# Questions on a nanobody at the helical face of an Hpt domain-containing protein

One aspartate stands out on the target's binding face: it is the only acidic residue in a site built from helices. The target is an Hpt domain-containing protein from Comamonadaceae, and the sequence shown may be one domain of it. The binder is a nanobody, a single antibody domain that reaches its target through three loops, CDR1, CDR2 and CDR3. No measured affinities stand behind what follows: structures and outcomes alike are computed predictions.

Target sequence: MSTPQEQFRQFLESQRADYRHALPARLQQLQALWTAIDAGAAAPPLGELERLAHTLAGTAGTFGLREVGQAARALEALLAQAGEGGGPLTPGQRAEISRAVAALQDSPRD

Starting nanobody: QVQLQESGGGLVQPGGSLRLSCAASGTGSLGYTIGWYRQAPGKERELVASITRSGLTLYAESVEGRFTISRDNVKNTLYLQMNSLKPEDTAMYYCRDKIWDSWGQGTQVTVSS

Residues are counted straight along each chain, not by an antibody numbering scheme. The aspartate is the target's D18. In the starting model, the binder's Y32 and T33 (CDR1), R53 (CDR2) and I99 (CDR3) all meet it. The rest of CDR2 lies along the target's F8, Q10, F11, S14 and Q15, while W100 in CDR3 reaches A22 and R26. Each round below edits the template, meaning the best design so far, and asks what the edit does to predicted binding.

1. Is L58N/I99L likely to hurt the interaction with the target? In the template, the binder's L58 in CDR2 packs against the target's F8 and F11, and I99 in CDR3 packs against D18, Y19 and F63. Yes, the prediction is that it hurts badly, so the template stays as it is. The model no longer places the complex with confidence, which leaves no new contacts to read. One possible reason is that asparagine offers the two phenylalanines a polar side chain where leucine offered a greasy one, but the round cannot separate that from the change at 99.

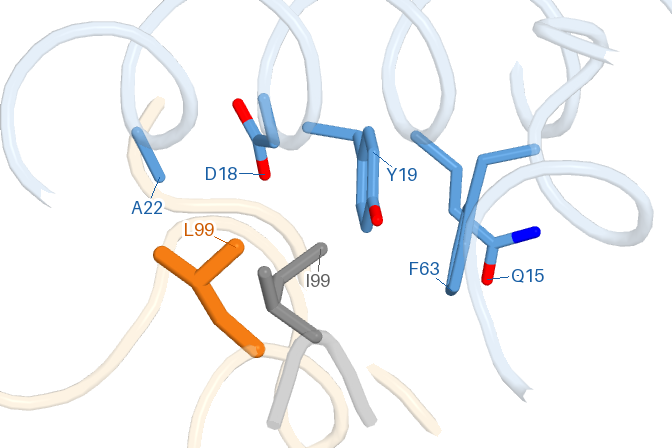
Close-up of I99L laid onto the earlier design's pose, near the target's D18, Y19 and F63, with the old side chain in gray, the new one in orange and the target's residues in blue. Here and below, any dashes link polar atoms that lie close in one sampled model; the description keeps to bonds found in a majority of the models.

2. Does S50N/L58G make the binder bind the target better? Both residues are in CDR2 and both face the phenylalanines: S50 packs on F11, and L58 on F8 and F11. No, it is predicted to bind far worse, and the template is unchanged. Again the modelled complex is too uncertain to show where N50 or G58 would sit. Glycine has no side chain to lay against F8 and F11, which may be part of the trouble, though S50N could be equally to blame.

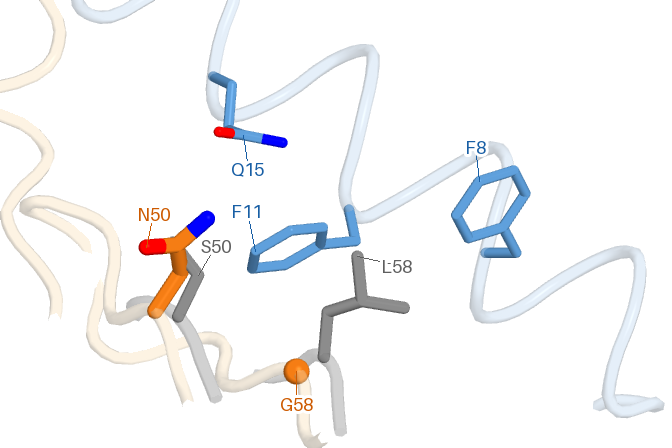
Close-up of S50N and L58G, with the target's F8, F11 and Q15.

3. If K98E/I99L were adopted, would it be worth keeping for binding purposes? These are neighbors in CDR3. K98 hydrogen-bonds to the target's Q15, and I99 packs on D18, Y19 and F63. Yes, predicted binding improves, and both edits pass into the template. E98 makes only marginal contact with Q15 and F63, while L99 keeps all three of its predecessor's partners. T33 loses the hydrogen bond from its backbone to D18. On paper, then, the interface gives up contacts and gains none, so the listed contacts do not explain the improvement, and the two edits cannot be ranked against each other.

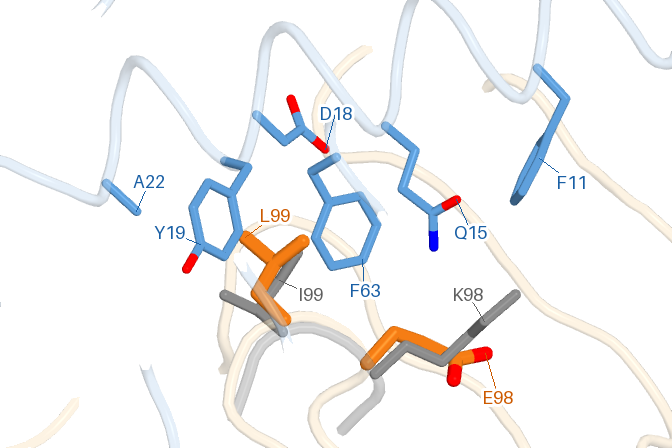
Close-up of I99L and K98E, with the target's Q15, D18, Y19 and F63 among the residues drawn.

4. Could L58N/W100F hurt the interaction? L58 still packs on F8 and F11. W100, in the current template, sits among the target's Y19, A22, L23, R26, T55 and L56. No, it should actually help: binding is predicted to be better, and N58 and F100 join the template. N58 stays against F8 and F11, and F100 keeps every neighbor of the tryptophan except L23. A likely reading is that phenylalanine, smaller but still aromatic and hydrophobic, suits this pocket well. L58N also appears in the first round, with a very different result, so its effect seems to depend on what accompanies it.

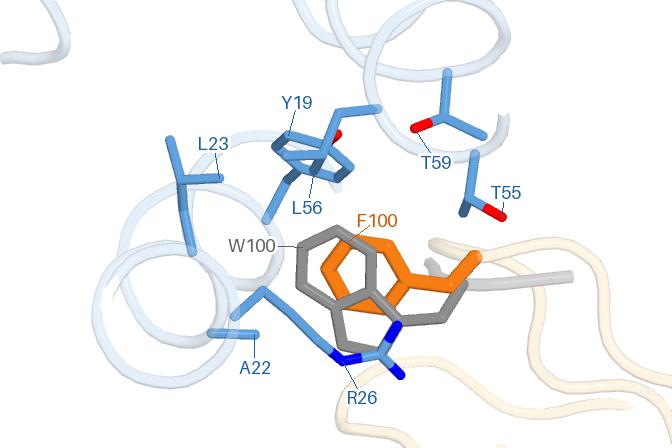
Close-up of W100F, with the target's Y19, A22, L23, R26, T55 and L56 among the residues drawn.

5. Does S50R/T52Y make the binder bind better? S50 packs on the target's F11. T52, two positions along in CDR2, packs on F11 and S14 and also hydrogen-bonds to S14. No, binding is predicted to fall sharply, and the template holds. No dependable arrangement of the complex emerges, so the fate of these contacts is unknown. Both new side chains are much larger than the ones they replace, and crowding against F11 and S14 is a reasonable suspicion.

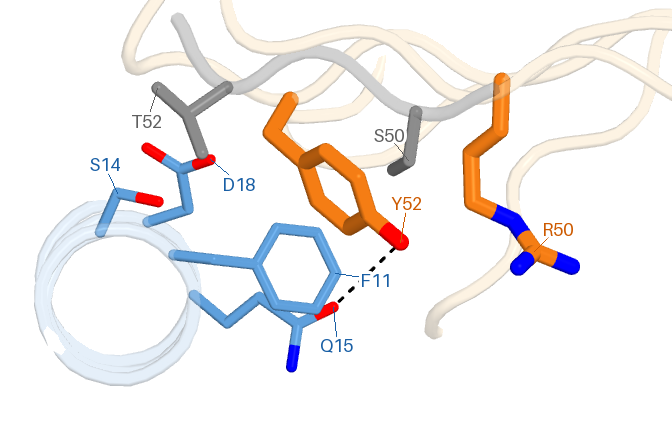
Close-up of T52Y and S50R, with the target's F11, S14, Q15 and D18.

6. If S54T/E98L were adopted, would it be worth keeping? S54 in CDR2 hydrogen-bonds to the target's S14, and E98 in CDR3 only grazes Q15 and F63. No, predicted binding declines steeply with it, and the edits are dropped. Yet T54 still hydrogen-bonds to S14, as its hydroxyl would allow, and L98 still brushes Q15. The other visible loss is S50's packing on F11. These differences look too small to account for so large a drop, and the contacts do not say which edit matters more.

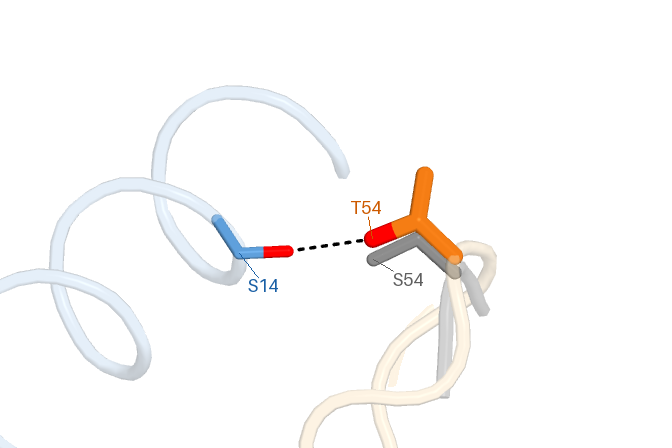
Close-up of S54T, with the target's S14.

7. Is S50D/N58D likely to hurt the interaction? In the template S50 packs on F11, and N58 packs on F8 and F11. Yes, it likely hurts it, and by a large margin, so neither edit is kept. The model loses its confidence in how the two proteins meet. The pair puts two negative charges beside two phenylalanines, and a charged group is poorly served by greasy, aromatic surroundings. That is the probable cause, though the two positions are not tested apart.

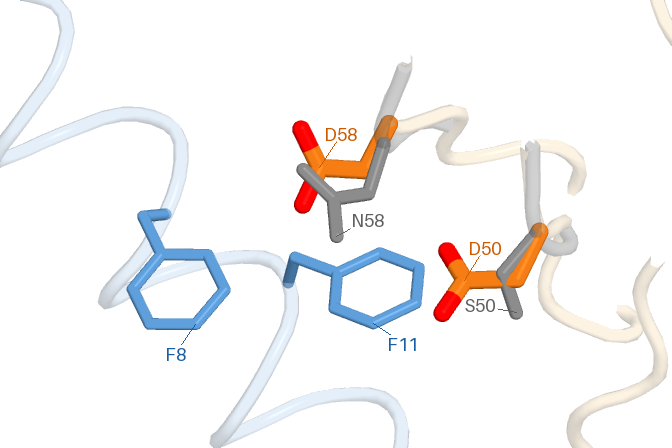
Close-up of N58D and S50D laid onto the earlier design's pose, with the target's F8 and F11.

8. Does R53I/S54H/L56P make the binder bind better? All three lie in CDR2. R53 hydrogen-bonds to the target's D18 through its backbone, S54 hydrogen-bonds to S14, and L56 packs on Q10 and F11. No, it is predicted to bind far worse, and the template does not change. No trustworthy placement survives from which to read new contacts. Histidine is bulkier than the serine that meets S14, which may contribute, but with three edits at once any of them could be responsible.

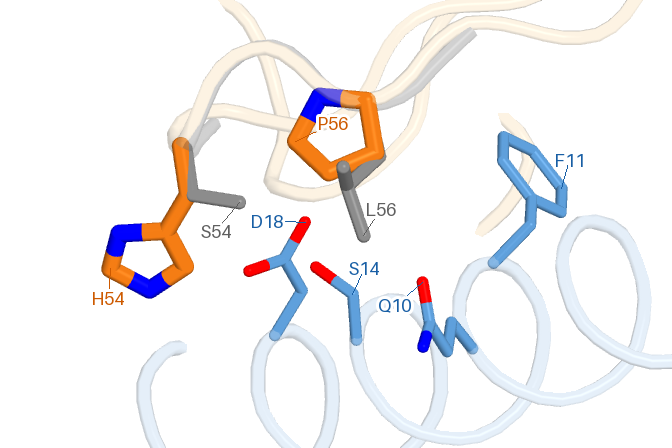
Close-up of S54H and L56P laid onto the earlier design's pose, with the target's Q10, F11, S14 and D18.

9. If R53L/F100Y were adopted, would binding benefit? R53's contact is the backbone hydrogen bond to D18, and F100 packs among the target's Y19, A22, R26, T55 and L56. No, binding is predicted to decline greatly, and the template carries on without these edits. The new complex cannot be modelled with confidence. Tyrosine keeps the aromatic ring but adds a polar hydroxyl, which may be unwelcome near A22 and L56. R53L remains an equally open suspect.

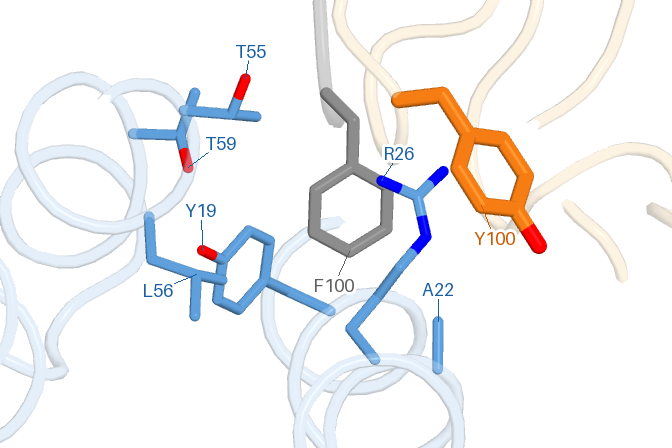
Close-up of F100Y laid onto the earlier design's pose, with the target's Y19, A22, R26, T55, L56 and T59.

10. Could S54D/F100L hurt the interaction? S54 hydrogen-bonds to the target's S14, and F100 fills the same CDR3 site as before, against Y19, A22, R26, T55 and L56. Yes, the prediction is a large loss, and the template stands. Where the new side chains would settle is unclear, because the modelled pose is unreliable. Leucine is hydrophobic but has no aromatic ring, so it may fill the site less well than phenylalanine. S54D also brings a negative charge to S14, and the round does not divide the blame.

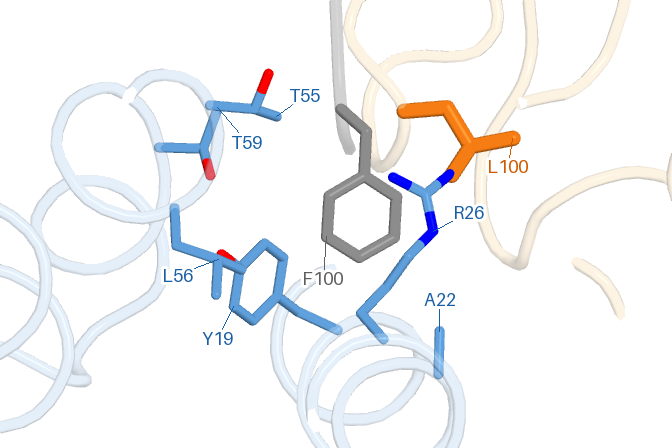
Close-up of F100L laid onto the earlier design's pose, with the target's Y19, A22, R26, T55, L56 and T59.

11. Does S50D/N58Q make the binder bind better? S50 packs on F11, and N58 on F8 and F11. No, it is predicted to bind much worse, and both edits are set aside. As with the earlier S50D pair, the model gives no reliable view of the interface. A negative charge at 50, next to F11, is common to both rounds and fits both results. Still, glutamine is longer than asparagine, and N58Q could do harm of its own.

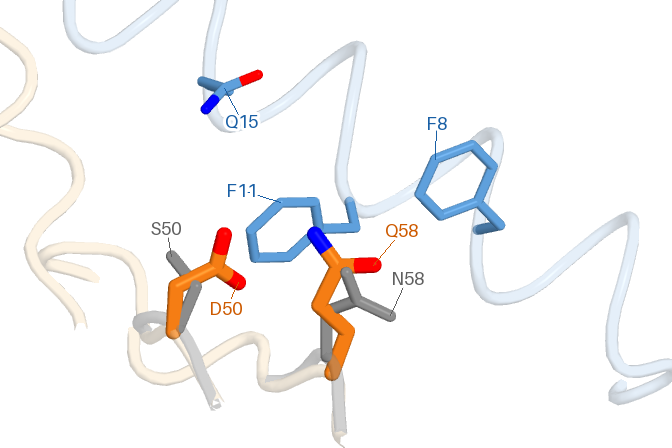
Close-up of N58Q and S50D laid onto the earlier design's pose, with the target's F8, F11 and Q15.

12. If T33S/F100T were adopted, would it be worth keeping? T33 in CDR1 packs on the target's Q15 and hydrogen-bonds to D18, while F100 packs on Y19, A22, R26, T55 and L56. No, predicted binding drops heavily, and the template is retained. The nanobody is modelled in a different place on the target: S33 is left just touching G47, and T100 holds no lasting contact. Threonine is small and polar and cannot replace a phenyl ring, which may be why the original site is abandoned, although T33S changes at the same time.

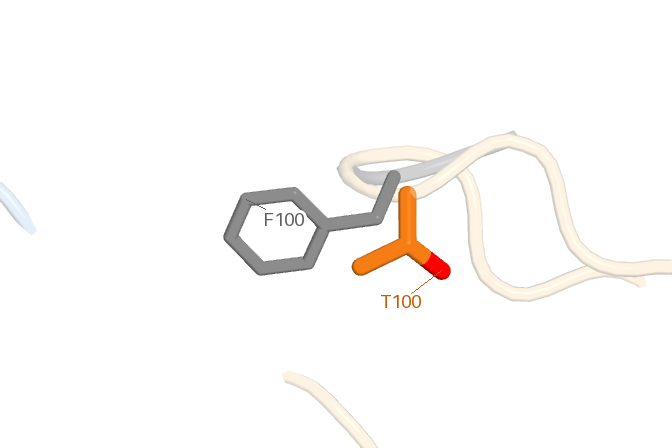
Close-up of F100T with the old binder laid onto the new pose, where no target residue is close enough to be drawn.

13. Is T33S/I34T/R53G likely to hurt the interaction? T33 packs on Q15 and hydrogen-bonds to D18. I34, beside it in CDR1, has no steady contact with the target. R53 hydrogen-bonds to D18 through its backbone. No, it should help: binding is predicted to be better, and all three edits enter the template. S33 gives up the packing on Q15 but hydrogen-bonds to D18 through both its backbone and its side chain. T34 still touches nothing steadily, and G53 keeps the backbone bond to D18. That bond never relied on arginine's side chain, which probably explains why glycine is tolerated. How the gain divides among the three edits is unknown.

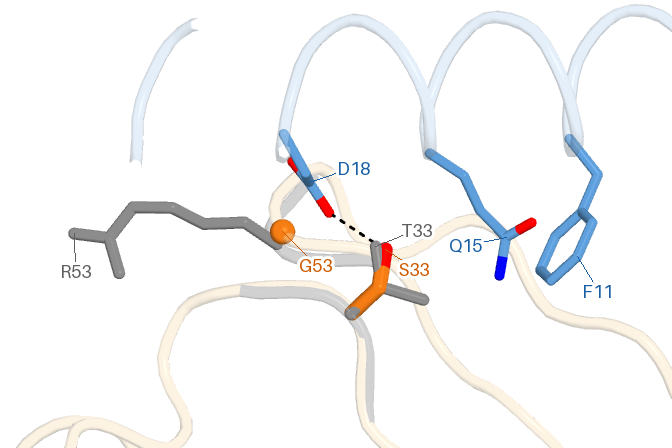
Close-up of T33S and R53G, with the target's F11, Q15 and D18.

14. Does L56P/T57D/L99I make the binder bind better? L56 packs on the target's Q10 and F11, its neighbor T57 only skims F11, and L99 packs on D18, Y19 and F63. No, it is predicted to bind far worse, and the template is kept. The contacts alone would suggest otherwise. P56 holds Q10 and F11 and adds Q7, and I99 keeps all three partners. S33 now packs on D18, and the backbones of S54 and G55 hydrogen-bond to S14. Only T57's faint touch disappears. The contacts do not explain this result, which is a useful warning against judging a design by how many it makes.

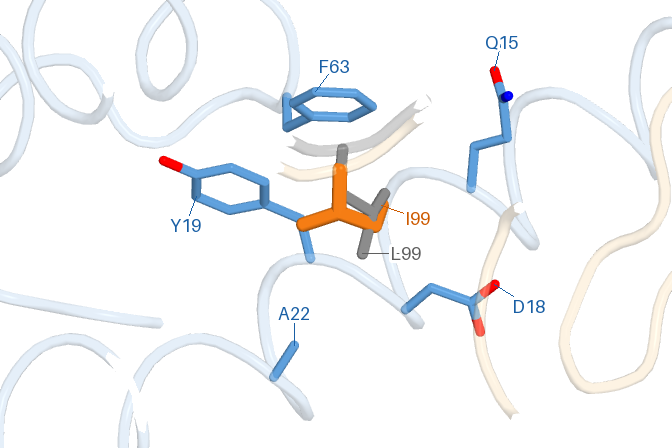
Close-up of L99I, with the target's Q15, D18, Y19, A22 and F63.

15. If T57L/F100Q were adopted, would binding improve? T57 barely meets F11, whereas F100 packs on Y19, A22, R26, T55 and L56. No, binding is expected to decline severely, and the template is untouched. The modelled pose shifts: L57 packs on the target's G86, and Q100 has no steady partner. Glutamine is polar and lacks a ring, so it probably cannot hold phenylalanine's place. T57L may add to the shift.

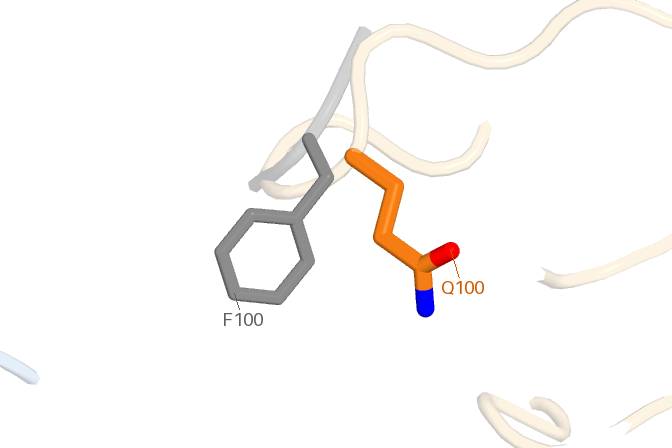
Close-up of F100Q with the old binder laid onto the new pose, where no target residue is close enough to be drawn.

16. Could S33K/E98D hurt the interaction? S33 hydrogen-bonds to D18 through backbone and side chain, and E98 lightly touches Q15 and F63. Yes, it likely does, and strongly, so the template remains. The model cannot settle on a convincing complex. Lysine's positive charge might seem a natural match for D18, but its side chain is far longer than serine's and may not fit in the same space. E98D preserves the negative charge on a shorter side chain, and its share in the loss is unknown.

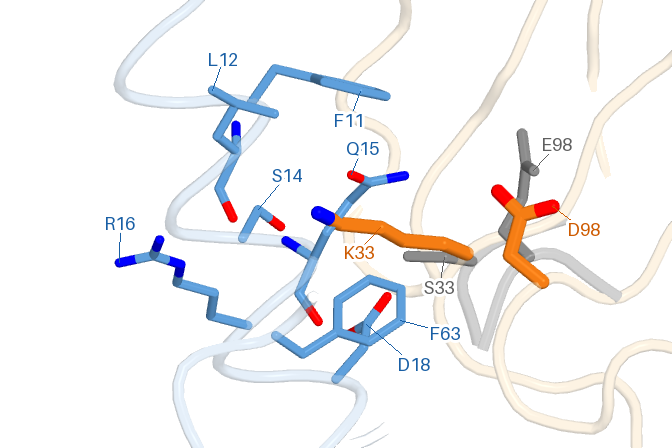
Close-up of S33K and E98D laid onto the earlier design's pose, with the target's Q15, D18 and F63 among the residues drawn.

17. Does S33N/N58D/L99A make the binder bind better? S33 makes its two hydrogen bonds to D18, N58 packs on F8 and F11, and L99 packs on D18, Y19 and F63. No, predicted binding is far worse, and none of the three is carried forward. The interface can no longer be modelled with any certainty. Alanine is much smaller than leucine and would leave less hydrophobic surface for Y19 and F63, a plausible weakness, but one of three candidates.

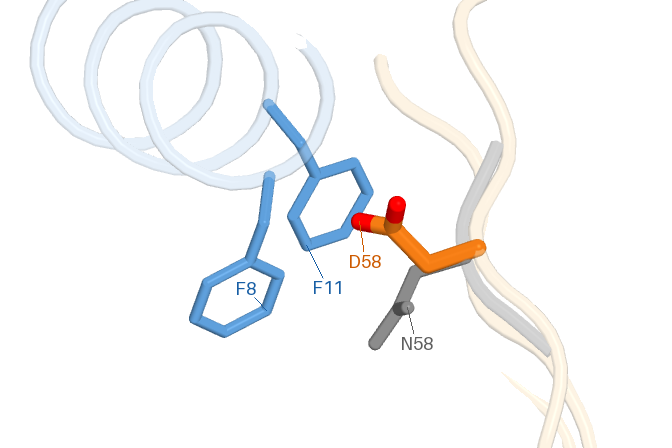
Close-up of N58D laid onto the earlier design's pose, with the target's F8 and F11.

18. If Y32M/N58L/E98Y were adopted, would it be worth keeping? Y32 in CDR1 packs on D18, H21 and A22, N58 packs on F8 and F11, and E98 barely reaches Q15 and F63. No, binding is predicted to decline greatly, and the template stays. M32 loses H21, L58 keeps both phenylalanines, and Y98 makes only faint contact with Q15, T59 and F63. Nearby, L99's backbone gains a hydrogen bond to R26, but L99 comes away from F63, and F100 from Y19 and A22. That loss of hydrophobic packing in CDR3 fits the poorer prediction, though no single edit can be held responsible.

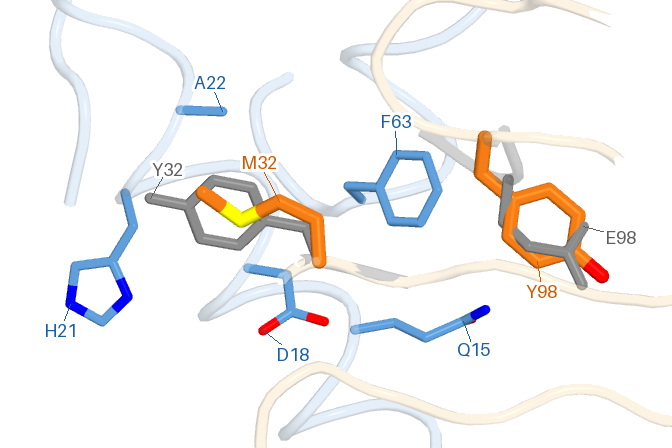
Close-up of Y32M and E98Y, with the target's Q15, D18, H21, A22 and F63.

The best design overall is therefore the template set by T33S/I34T/R53G, which also carries K98E, I99L, L58N and W100F. It is predicted to bind far better than the starting nanobody.

Final nanobody: QVQLQESGGGLVQPGGSLRLSCAASGTGSLGYSTGWYRQAPGKERELVASITGSGLTNYAESVEGRFTISRDNVKNTLYLQMNSLKPEDTAMYYCRDELFDSWGQGTQVTVSS

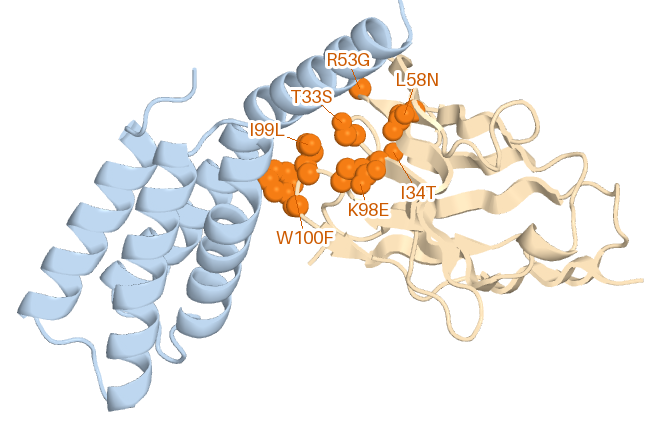
The whole final complex, with the target in pale blue, the binder in pale orange and the side chains that differ from the start shown as orange spheres.

What does this target want from a binder? Every edit here arrives in company, so these are leanings of the predictions, not proofs. The firmest concerns position 100, beside Y19, A22, R26, T55 and L56. The predictions favor a hydrophobic aromatic there, with phenylalanine carried forward in place of tryptophan, while tyrosine, leucine, threonine and glutamine all appear in rounds that fail. Next to it, position 99 favors a sizeable hydrophobic side chain against Y19 and F63. Leucine is the one retained, and alanine appears only in a failure.

Around D18, the predictions favor a small hydroxyl side chain at 33 and a backbone hydrogen bond from 53, where glycine serves. Lysine and asparagine at 33 both fare badly. Y32 is best left alone, since its one replacement, methionine, comes with a large loss.

Along F8, F11 and S14, small side chains suit 50 and 54, where serine outlasts every alternative tried, and threonine stays at 52. Leucine remains the choice at 56, as proline fails in both its rounds. Position 58 accepts asparagine in the better designs, but aspartate, glutamine and glycine there accompany failures. Position 98 touches little, yet glutamate is the residue retained. The things to avoid are negative charge or bulk beside F11, polar or ringless replacements at 100, and the assumption that keeping the contacts is enough to keep the binding.